# Substitutions in a minibinder against a bacterial DUF4240 domain-containing protein

Target, a DUF4240 domain-containing protein: MNEEKFWQLIEQIDREALEDGDADAAVEPLTEALAELPVKDIKGFEECLAQALYQLDGKVFADHAGNSGKSDDGFLYARCFVVGSGKATYDSVLADPTLMPDQTDAWLEELLSVAPEAWSGKTGRDTDDWDFTASVDYETGSNSAAWPG

Starting minibinder: QLFPSTPEERRKRRQHRKIARRYLLRYKEAGPGEQERLIAEMFEELVRKGVLEPPDDDAYRRFREYHLREWAKYLRAQ

In silico complex, binder last:
């Protein structure tokens, strides 16, 4: 999975549903698109997602995320929202952390589930059997160089 | 900010989210009595799988109160 394909897949997210706060409906087209791909590409999507979230995992972004930046899960979900908003938004936030969303309705936890759910739909196996591990961890604090102190 | 998580804590957190999502999908289609039962089933599964280690006898009460409150907010936003 190359970076260009990753962002093309992110474009499948229903932006109107996302703006309406229906995050499950927002990610459903992406999950369906992933389920049509070979398992290798579903895993490649997870790798690209983890890399993108890892790049945003830093104190400078958390400091501009409002209340979301004050909890590990809140900050993760806000980073998911940035990635889910598309490449232009993602690149803008990377270049200028003050653009980090700071409202509690700017969360997209559901993005973390699309690859295992697509894999489950494709293979007929339970998501509990999803054992792929990306090369970086996306949990808040995993990019330790970006968290001084 | 919290101290950095260990790899094991990160794996448990991911497993916790996956399990909670399965129950939430059933919860949003369920009536109030079944919603209470689903929260209890979720707690039992998390403990059985070692994802959650209850610190005292009151852990389920806090877990139940948390999920009834937070999942009610979620359903209102849908």
């Amino acid at each position: 999975m190359n970076e260009e394909k990753f962002w093309q897949l992110i474009e499948q997210i229903d932006r109107e549903a996302l703006e309406d706060g229906d995050a499950d409906a927002a990610v459903e087209p992406l999950t369906e698109a992933l389920a049509e791909l070979p398992v290798k590409d579903i895993k490649g999507f997870e790798e690209c997602l983890a890399q993108a979230l890892y790049q945003l995992d830093g104190k400078v972004f958390a400091d501009h995320a409002g209340n979301s930046g004050k909890s590990d899960d809140g900050f993760l979900y806000a980073r998911c929202f940035v990635v889910g908003s598309g490449k232009a938004t993602y690149d803008s936030v990377l270049a200028d952390p003050t653009l980090m969303p700071d409202q509690t309705d700017a969360w997209l936890e559901e993005l973390l589930s699309v690859a295992p759910e697509a894999w489950s739909g494709k293979t007929g196996r339970d998501t509990d059997d999803w054992d792929f591990t990306a090369s970086v961890d996306y949990e808040t604090g995993s990019n330790s160089a970006a968290w001084p102190g | 900010q919290l101290f950095p998580s260990t790899p094991e804590e990160r794996r448990k957190r991911r497993q916790h989210r996956k399990i909670a999502r399965r129950y939430l999908l059933r919860y949003k289609e369920a009536g109030p009595g079944e919603q209470e039962r689903l929260i209890a089933e979720m707690f039992e599964e998390l403990v059985r799988k070692g994802v959650l280690e209850p610190p005292d006898d009151d852990a389920y009460r806090r877990f139940r109160e948390y999920h009834l409150r937070e999942w009610a907010k979620y359903l209102r936003a849908q």

All structures and outcomes here were computed, and none was measured.

## Mutant 1

Together, p.Gln1Trp, p.Arg13Asn and p.Lys49Arg were predicted to impair binding relative to the starting design. Binder Arg13, in helix 1, had formed a salt bridge with target Glu139, whereas Gln1 only grazed target Asp72 and Lys49 had no stable partner. The mutant could not be placed reliably. Losing the Arg13 charge was a plausible cause, though not an isolated one.

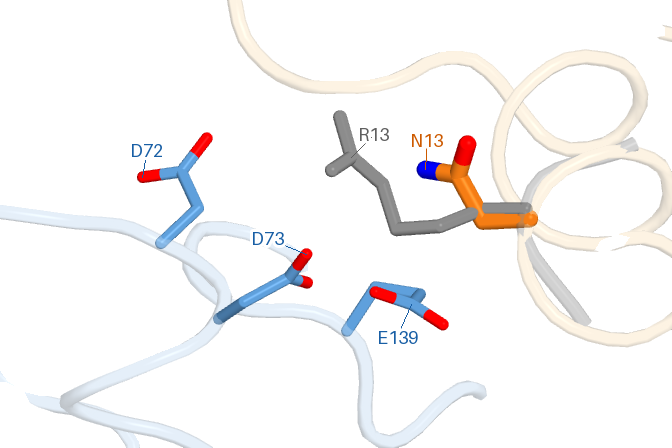
p.Arg13Asn overlaid on the earlier pose, with the old side chain gray, the new one orange and target Asp72, Asp73 and Glu139 blue. Dashes in these pictures mark polar contacts in a single prediction; a bond that most other predictions lack is treated as absent in the text.

## Mutant 2

With p.Arg17Glu and p.Ala77Leu, computed binding went down. Binder Arg17, in helix 1, had bridged target Asp73 and Glu139, while Ala77, near the C-terminus, merely brushed target Gly21. No dependable pose emerged, but a glutamate facing those carboxylates would probably be repelled.

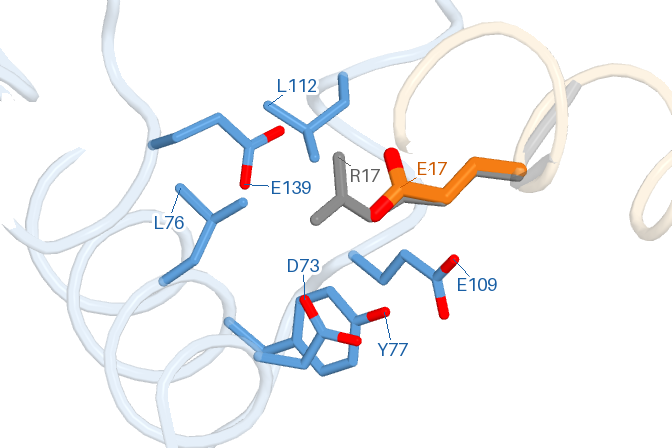
p.Arg17Glu overlaid on the earlier pose, near target Asp73, Tyr77 and Glu139.

## Mutant 3

The helix 1 pair p.Arg17Met and p.Lys18Arg was disfavored by the calculation. Binder Lys18 had paired with target Asp128, and arginine preserved its charge. Methionine could not replace the salt bridges of binder Arg17, making it the likelier cause, although the new pose was too uncertain to check.

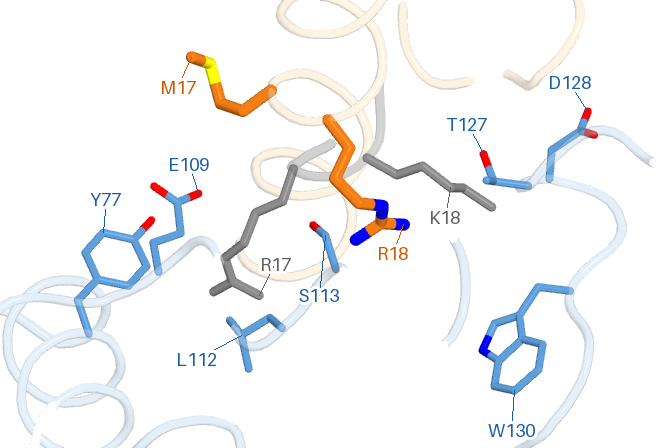
p.Arg17Met and p.Lys18Arg with target Tyr77, Glu109, Leu112 and Asp128.

## Mutant 4

Combining p.Arg14Lys with p.Glu70Arg was predicted to improve binding, and both were carried forward. Binder Lys14 kept the salt bridge to target Asp137 and added packing against Tyr138. In binder helix 3, Glu70 had lacked a lasting contact, whereas Arg70 lay against target Tyr77 and Trp107 and paired with Glu109. Arginine suits such a mixture of rings and acid, though either substitution could have contributed.

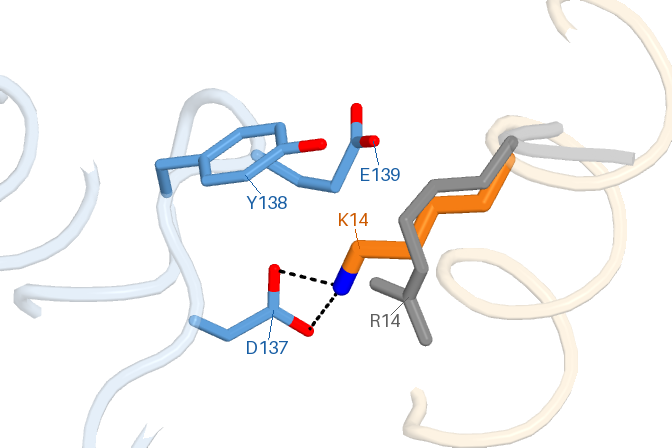
p.Arg14Lys with target Asp137, Tyr138 and Glu139.

## Mutant 5

Predicted affinity was higher with p.Leu2Tyr and p.Glu29Tyr, giving a new best design so far. In the binder's N-terminal loop, Leu2 had rested against target Gly69, Lys70, Thr140 and Trp147; Tyr2 met Lys59 and Trp147. An aromatic ring may suit those neighbors. Binder position 29, in helix 1, held no persistent contact before or after, so its share was unclear.

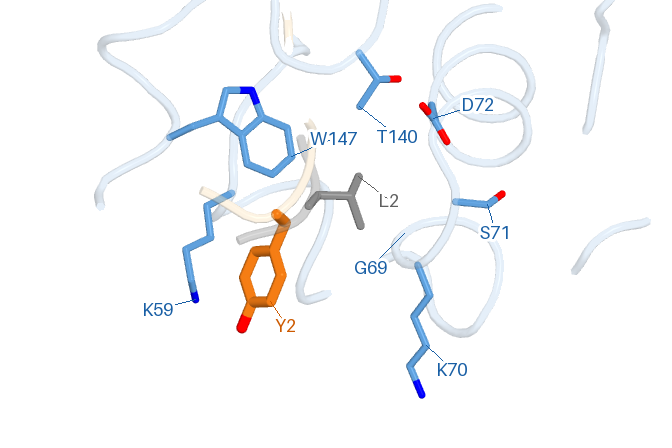
p.Leu2Tyr with target Lys59, Gly69, Lys70, Thr140 and Trp147.

## Mutant 6

Computed binding went down sharply with p.Arg21Glu and p.Ala77Leu. Binder Arg21, in helix 1, had bridged target Asp24 and Glu117 and touched Ser113, while Ala77 had no regular partner. The mutant had no reliable pose, consistent with repulsion from a charge reversal between acidic residues.

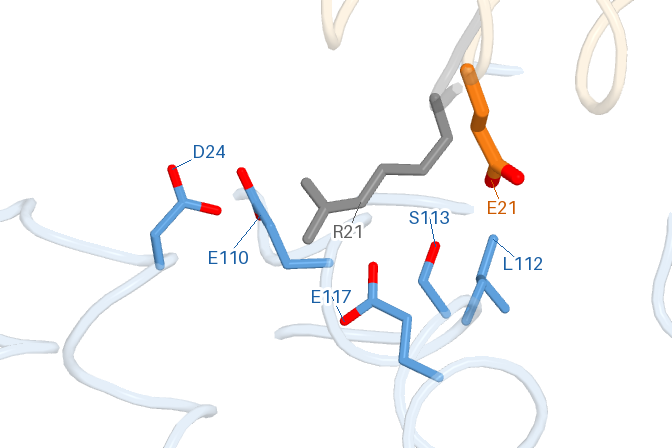
p.Arg21Glu with target Asp24, Ser113 and Glu117.

## Mutant 7

The helix 1 substitutions p.Arg22Tyr and p.Lys28Arg were predicted to be strongly damaging. Binder Tyr22 lost the arginine's packing and salt bridge with target Asp128, although binder Lys18 picked up a bridge to that residue. Binder Arg28 retained the pairing with target Asp24 and added packing. These modest changes did not explain so large a drop.

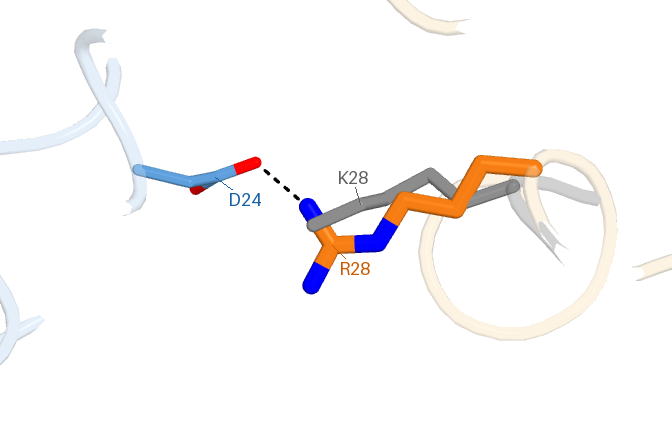
p.Lys28Arg beside target Asp24.

## Mutant 8

The set p.Pro4Lys, p.His67Tyr, p.Lys73Pro and p.Leu75Arg was favored by the calculation and retained. In binder helix 3, Lys73 had skimmed target Glu110, whereas Pro73 settled against Gly21. Neighboring binder Tyr74 moved its hydrogen bond from target Glu110 to Asp22, and binder Arg17 gained packing against target Glu109. Binder Lys14 lost contact with target Tyr138, and binder Arg22 its bridge to Asp128. The other substituted positions made no stable contacts, so a local adjustment of helix 3 was one possible explanation.

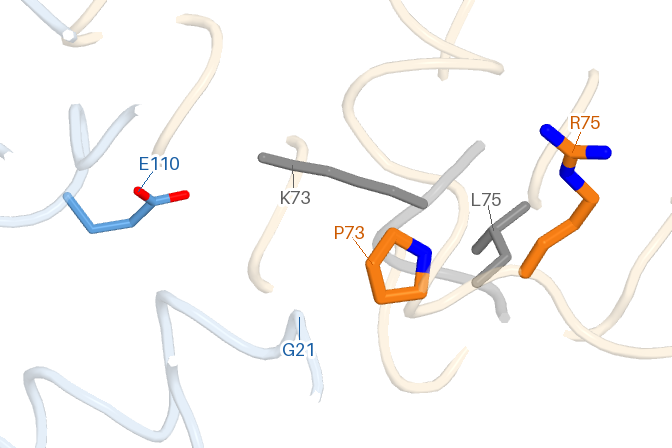
p.Lys73Pro and p.Leu75Arg with target Gly21 and Glu110.

## Mutant 9

With p.Arg70Ser and p.Tyr74Gly, predicted affinity was much lower. Binder Arg70 had engaged target Trp107 and Glu109, and binder Tyr74 had hydrogen-bonded to target Asp22 and the Asp24 backbone. Neither small replacement kept hold of the target. Helix 1 regained some contacts and lost others, apparently without compensating for the weakened grip of helix 3.

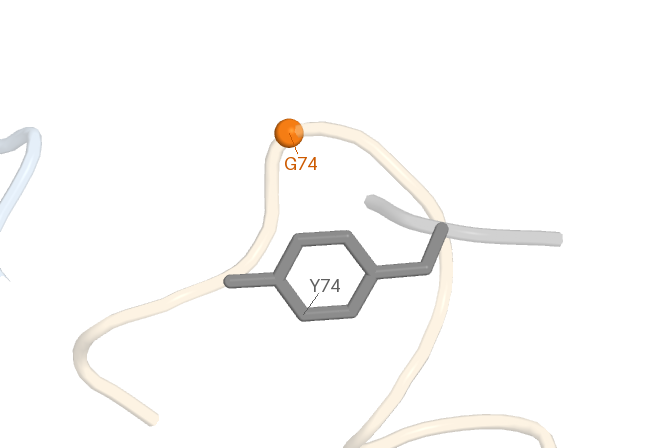
p.Tyr74Gly with the old binder overlaid on the new pose and no target residue near enough to draw.

## Mutant 10

Computed binding went up with p.Arg11Glu, p.Lys14Arg and p.Lys49Arg, and all were kept. The restored binder Arg14 bridged target Asp137 and Glu139, where lysine had bridged only Asp137, perhaps thanks to its broader charged group. Binder positions 11 and 49 still lacked steady partners. Elsewhere, binder Ser5 gained a hydrogen bond to target Asp72, and binder Arg10 and Arg13 gained salt bridges to target Asp137 and Asp73, respectively.

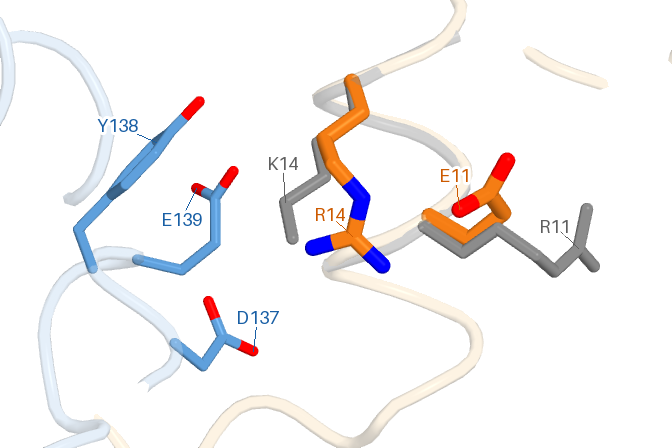
p.Lys14Arg and p.Arg11Glu with target Asp137, Tyr138 and Glu139.

## Mutant 11

The loop substitutions p.Tyr2Arg and p.Phe3Arg were predicted to impair binding. Binder Phe3 had nestled among target Lys70, Ser71, Asp72, Thr140 and Trp147, and Arg3 maintained none of this. Binder Arg2 kept target Trp147 and traded Lys59 for a salt bridge to Asp72, while binder Arg10 lost target Ser142. The new charge pair seemingly could not offset the lost packing.

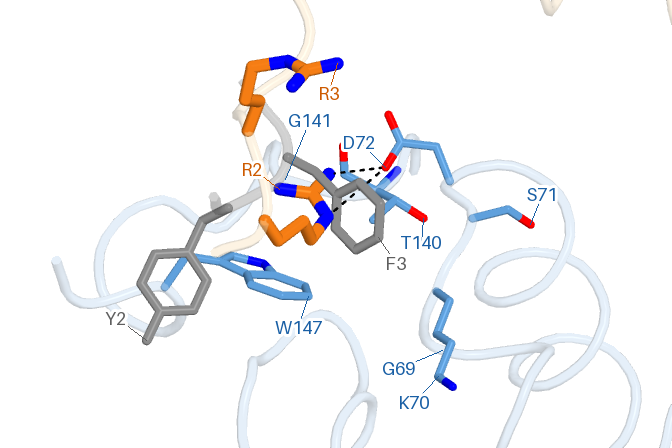
p.Phe3Arg and p.Tyr2Arg with target Lys70, Asp72, Thr140 and Trp147.

## Mutant 12

Together, p.Tyr2Leu, p.Arg17Leu and p.Lys18Ala were heavily disfavored by the calculation. The binder's placement became uncertain. Leucine had served at binder position 2 before, so suspicion fell on the neutral helix 1 replacements, which could not reproduce the bridges from Arg17 to target Asp73 and Glu139 or from Lys18 to target Asp128.

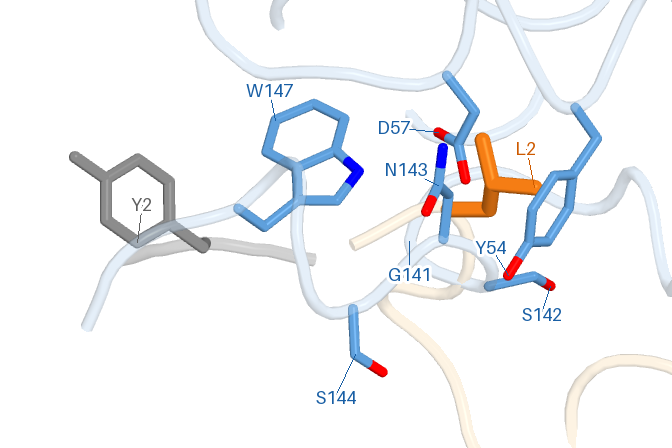
p.Tyr2Leu overlaid on the earlier pose, near target Tyr54, Ser142 and Trp147.

## Mutant 13

Introducing p.Phe3Gln, p.Ser5Tyr, p.Arg70Lys and p.Tyr74Arg left predicted affinity far lower. The pose shifted, with binder Gln3 only brushing target Gly141 and Ser144, and binder Arg74 losing the tyrosine's hydrogen bonds. Binder Lys70 kept target Glu109 but lost Trp107, while binder Tyr5 still hydrogen-bonded to target Asp72. Removing the rings at binder positions 3 and 74 probably mattered.

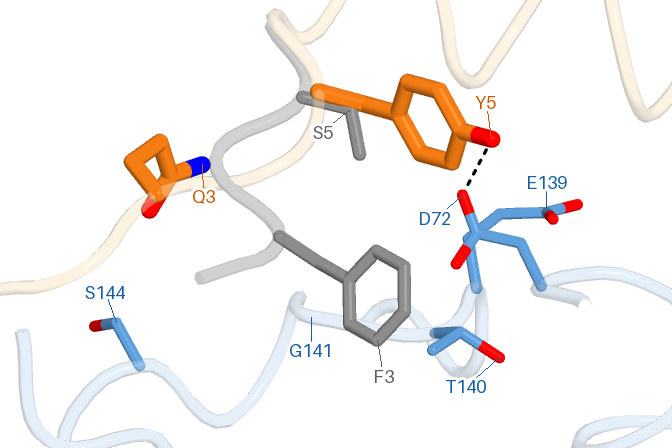
p.Phe3Gln and p.Ser5Tyr near target Asp72, Gly141 and Ser144, with the old binder overlaid on the new pose.

## Mutant 14

The combination of p.Phe3Leu, p.Lys4Asn, p.Arg13Asn and p.Tyr66Met was predicted to be severely damaging. Binder Leu3 reached only target Thr140 and Trp147, and binder Asn4 grazed Asp72. Binder Asn13 gave up salt bridges to target Asp72, Asp73 and Glu139, and Met66, in binder helix 3, lost the tyrosine's packing against target Trp107. The costs of lost charge and lost packing could not be separated.

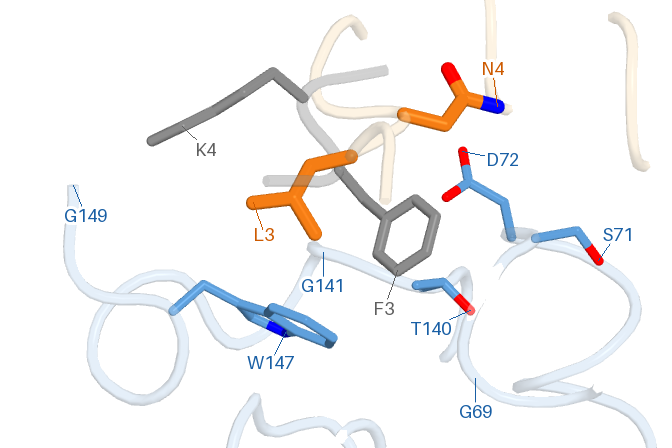
p.Phe3Leu and p.Lys4Asn with target Ser71, Asp72, Thr140 and Trp147.

## Mutant 15

With p.Tyr2Arg, p.Tyr29Glu, p.Pro73Lys and p.Ala77Arg, computed binding went down steeply. The binder adopted a different pose, in which Arg2 skimmed target Trp107 and the tyrosine's packing against Lys59 and Trp147 was gone. Binder Lys73 lightly touched target Pro29 instead of Gly21, and binder positions 29 and 77 remained unengaged. The contacts did not reveal what drove the move.

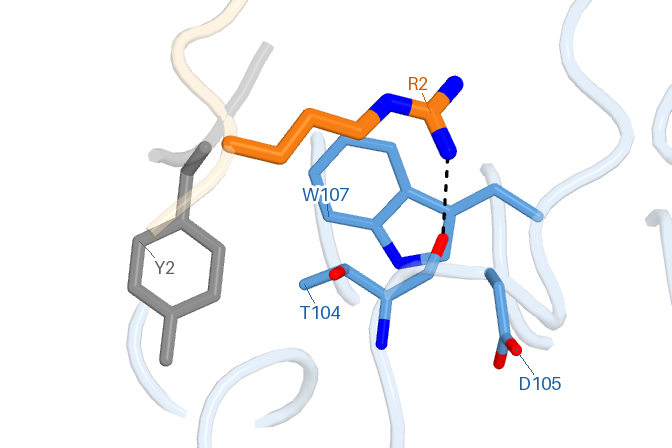
p.Tyr2Arg near target Thr104, Asp105 and Trp107, with the old binder overlaid on the new pose.

## Mutant 16

The substitutions p.Tyr2Arg, p.Ile19Ala, p.Ala40Arg and p.Phe63Ala were disfavored by the calculation. Binder Arg2 exchanged packing against target Lys59 and Trp147 for a hydrogen bond to the Gly69 backbone. The other positions, one in each binder helix, had no lasting target contacts, but shortening Ile19 and Phe63 may have loosened the binder's own fold.

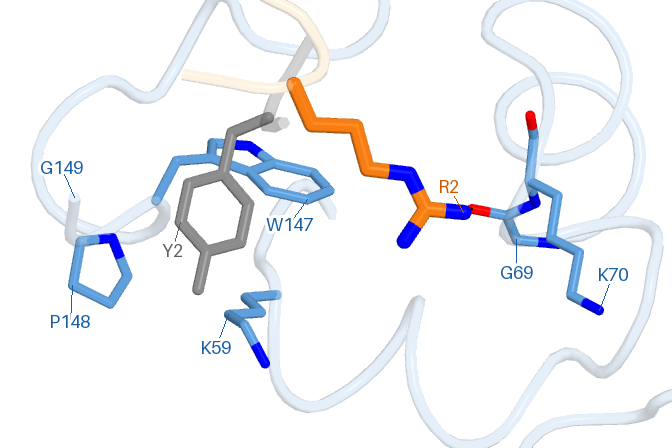
p.Tyr2Arg with target Lys59, Gly69 and Trp147.

## The resulting design and what the target favored

Mutant 10 was the overall best, with a confidently modelled interface and far better predicted binding than the start.

Its sequence: QYFKSTPEEREKRRQHRKIARRYLLRYKYAGPGEQERLIAEMFEELVRRGVLEPPDDDAYRRFREYYLRRWAPYRRAQ

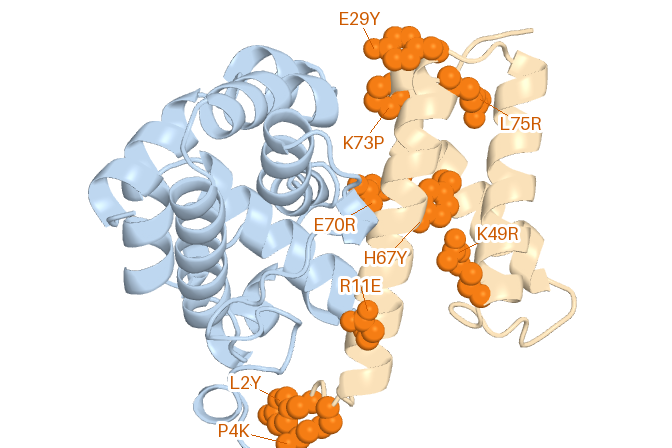
The whole final complex, with the target pale blue, the binder pale orange and side chains that differ from the start as orange spheres.

The predictions favored a positively charged face on binder helix 1. Its Arg10, Arg13, Arg14 and Arg17 met the target's acidic cluster of Asp72, Asp73, Asp137 and Glu139. Farther along, binder Lys18 paired with target Asp128, binder Arg21 with Asp24 and Glu117, and binder Lys28 with Asp24. Both lysine and arginine appeared at position 14 in improved designs.

Around this face, the predictions favored aromatic packing: binder Tyr2 and Phe3 against target Trp147, binder Tyr66 against Trp107, and binder Tyr74 against Asp22, with hydrogen bonds there as well. Arginine at binder position 70 served both target Trp107 and Glu109.

The calculations disfavored mutants that neutralized or reversed the interface charges of helix 1, including Arg22, or replaced those rings with small, flexible or charged side chains. Because every mutant combined substitutions, these preferences for individual positions remained inferences.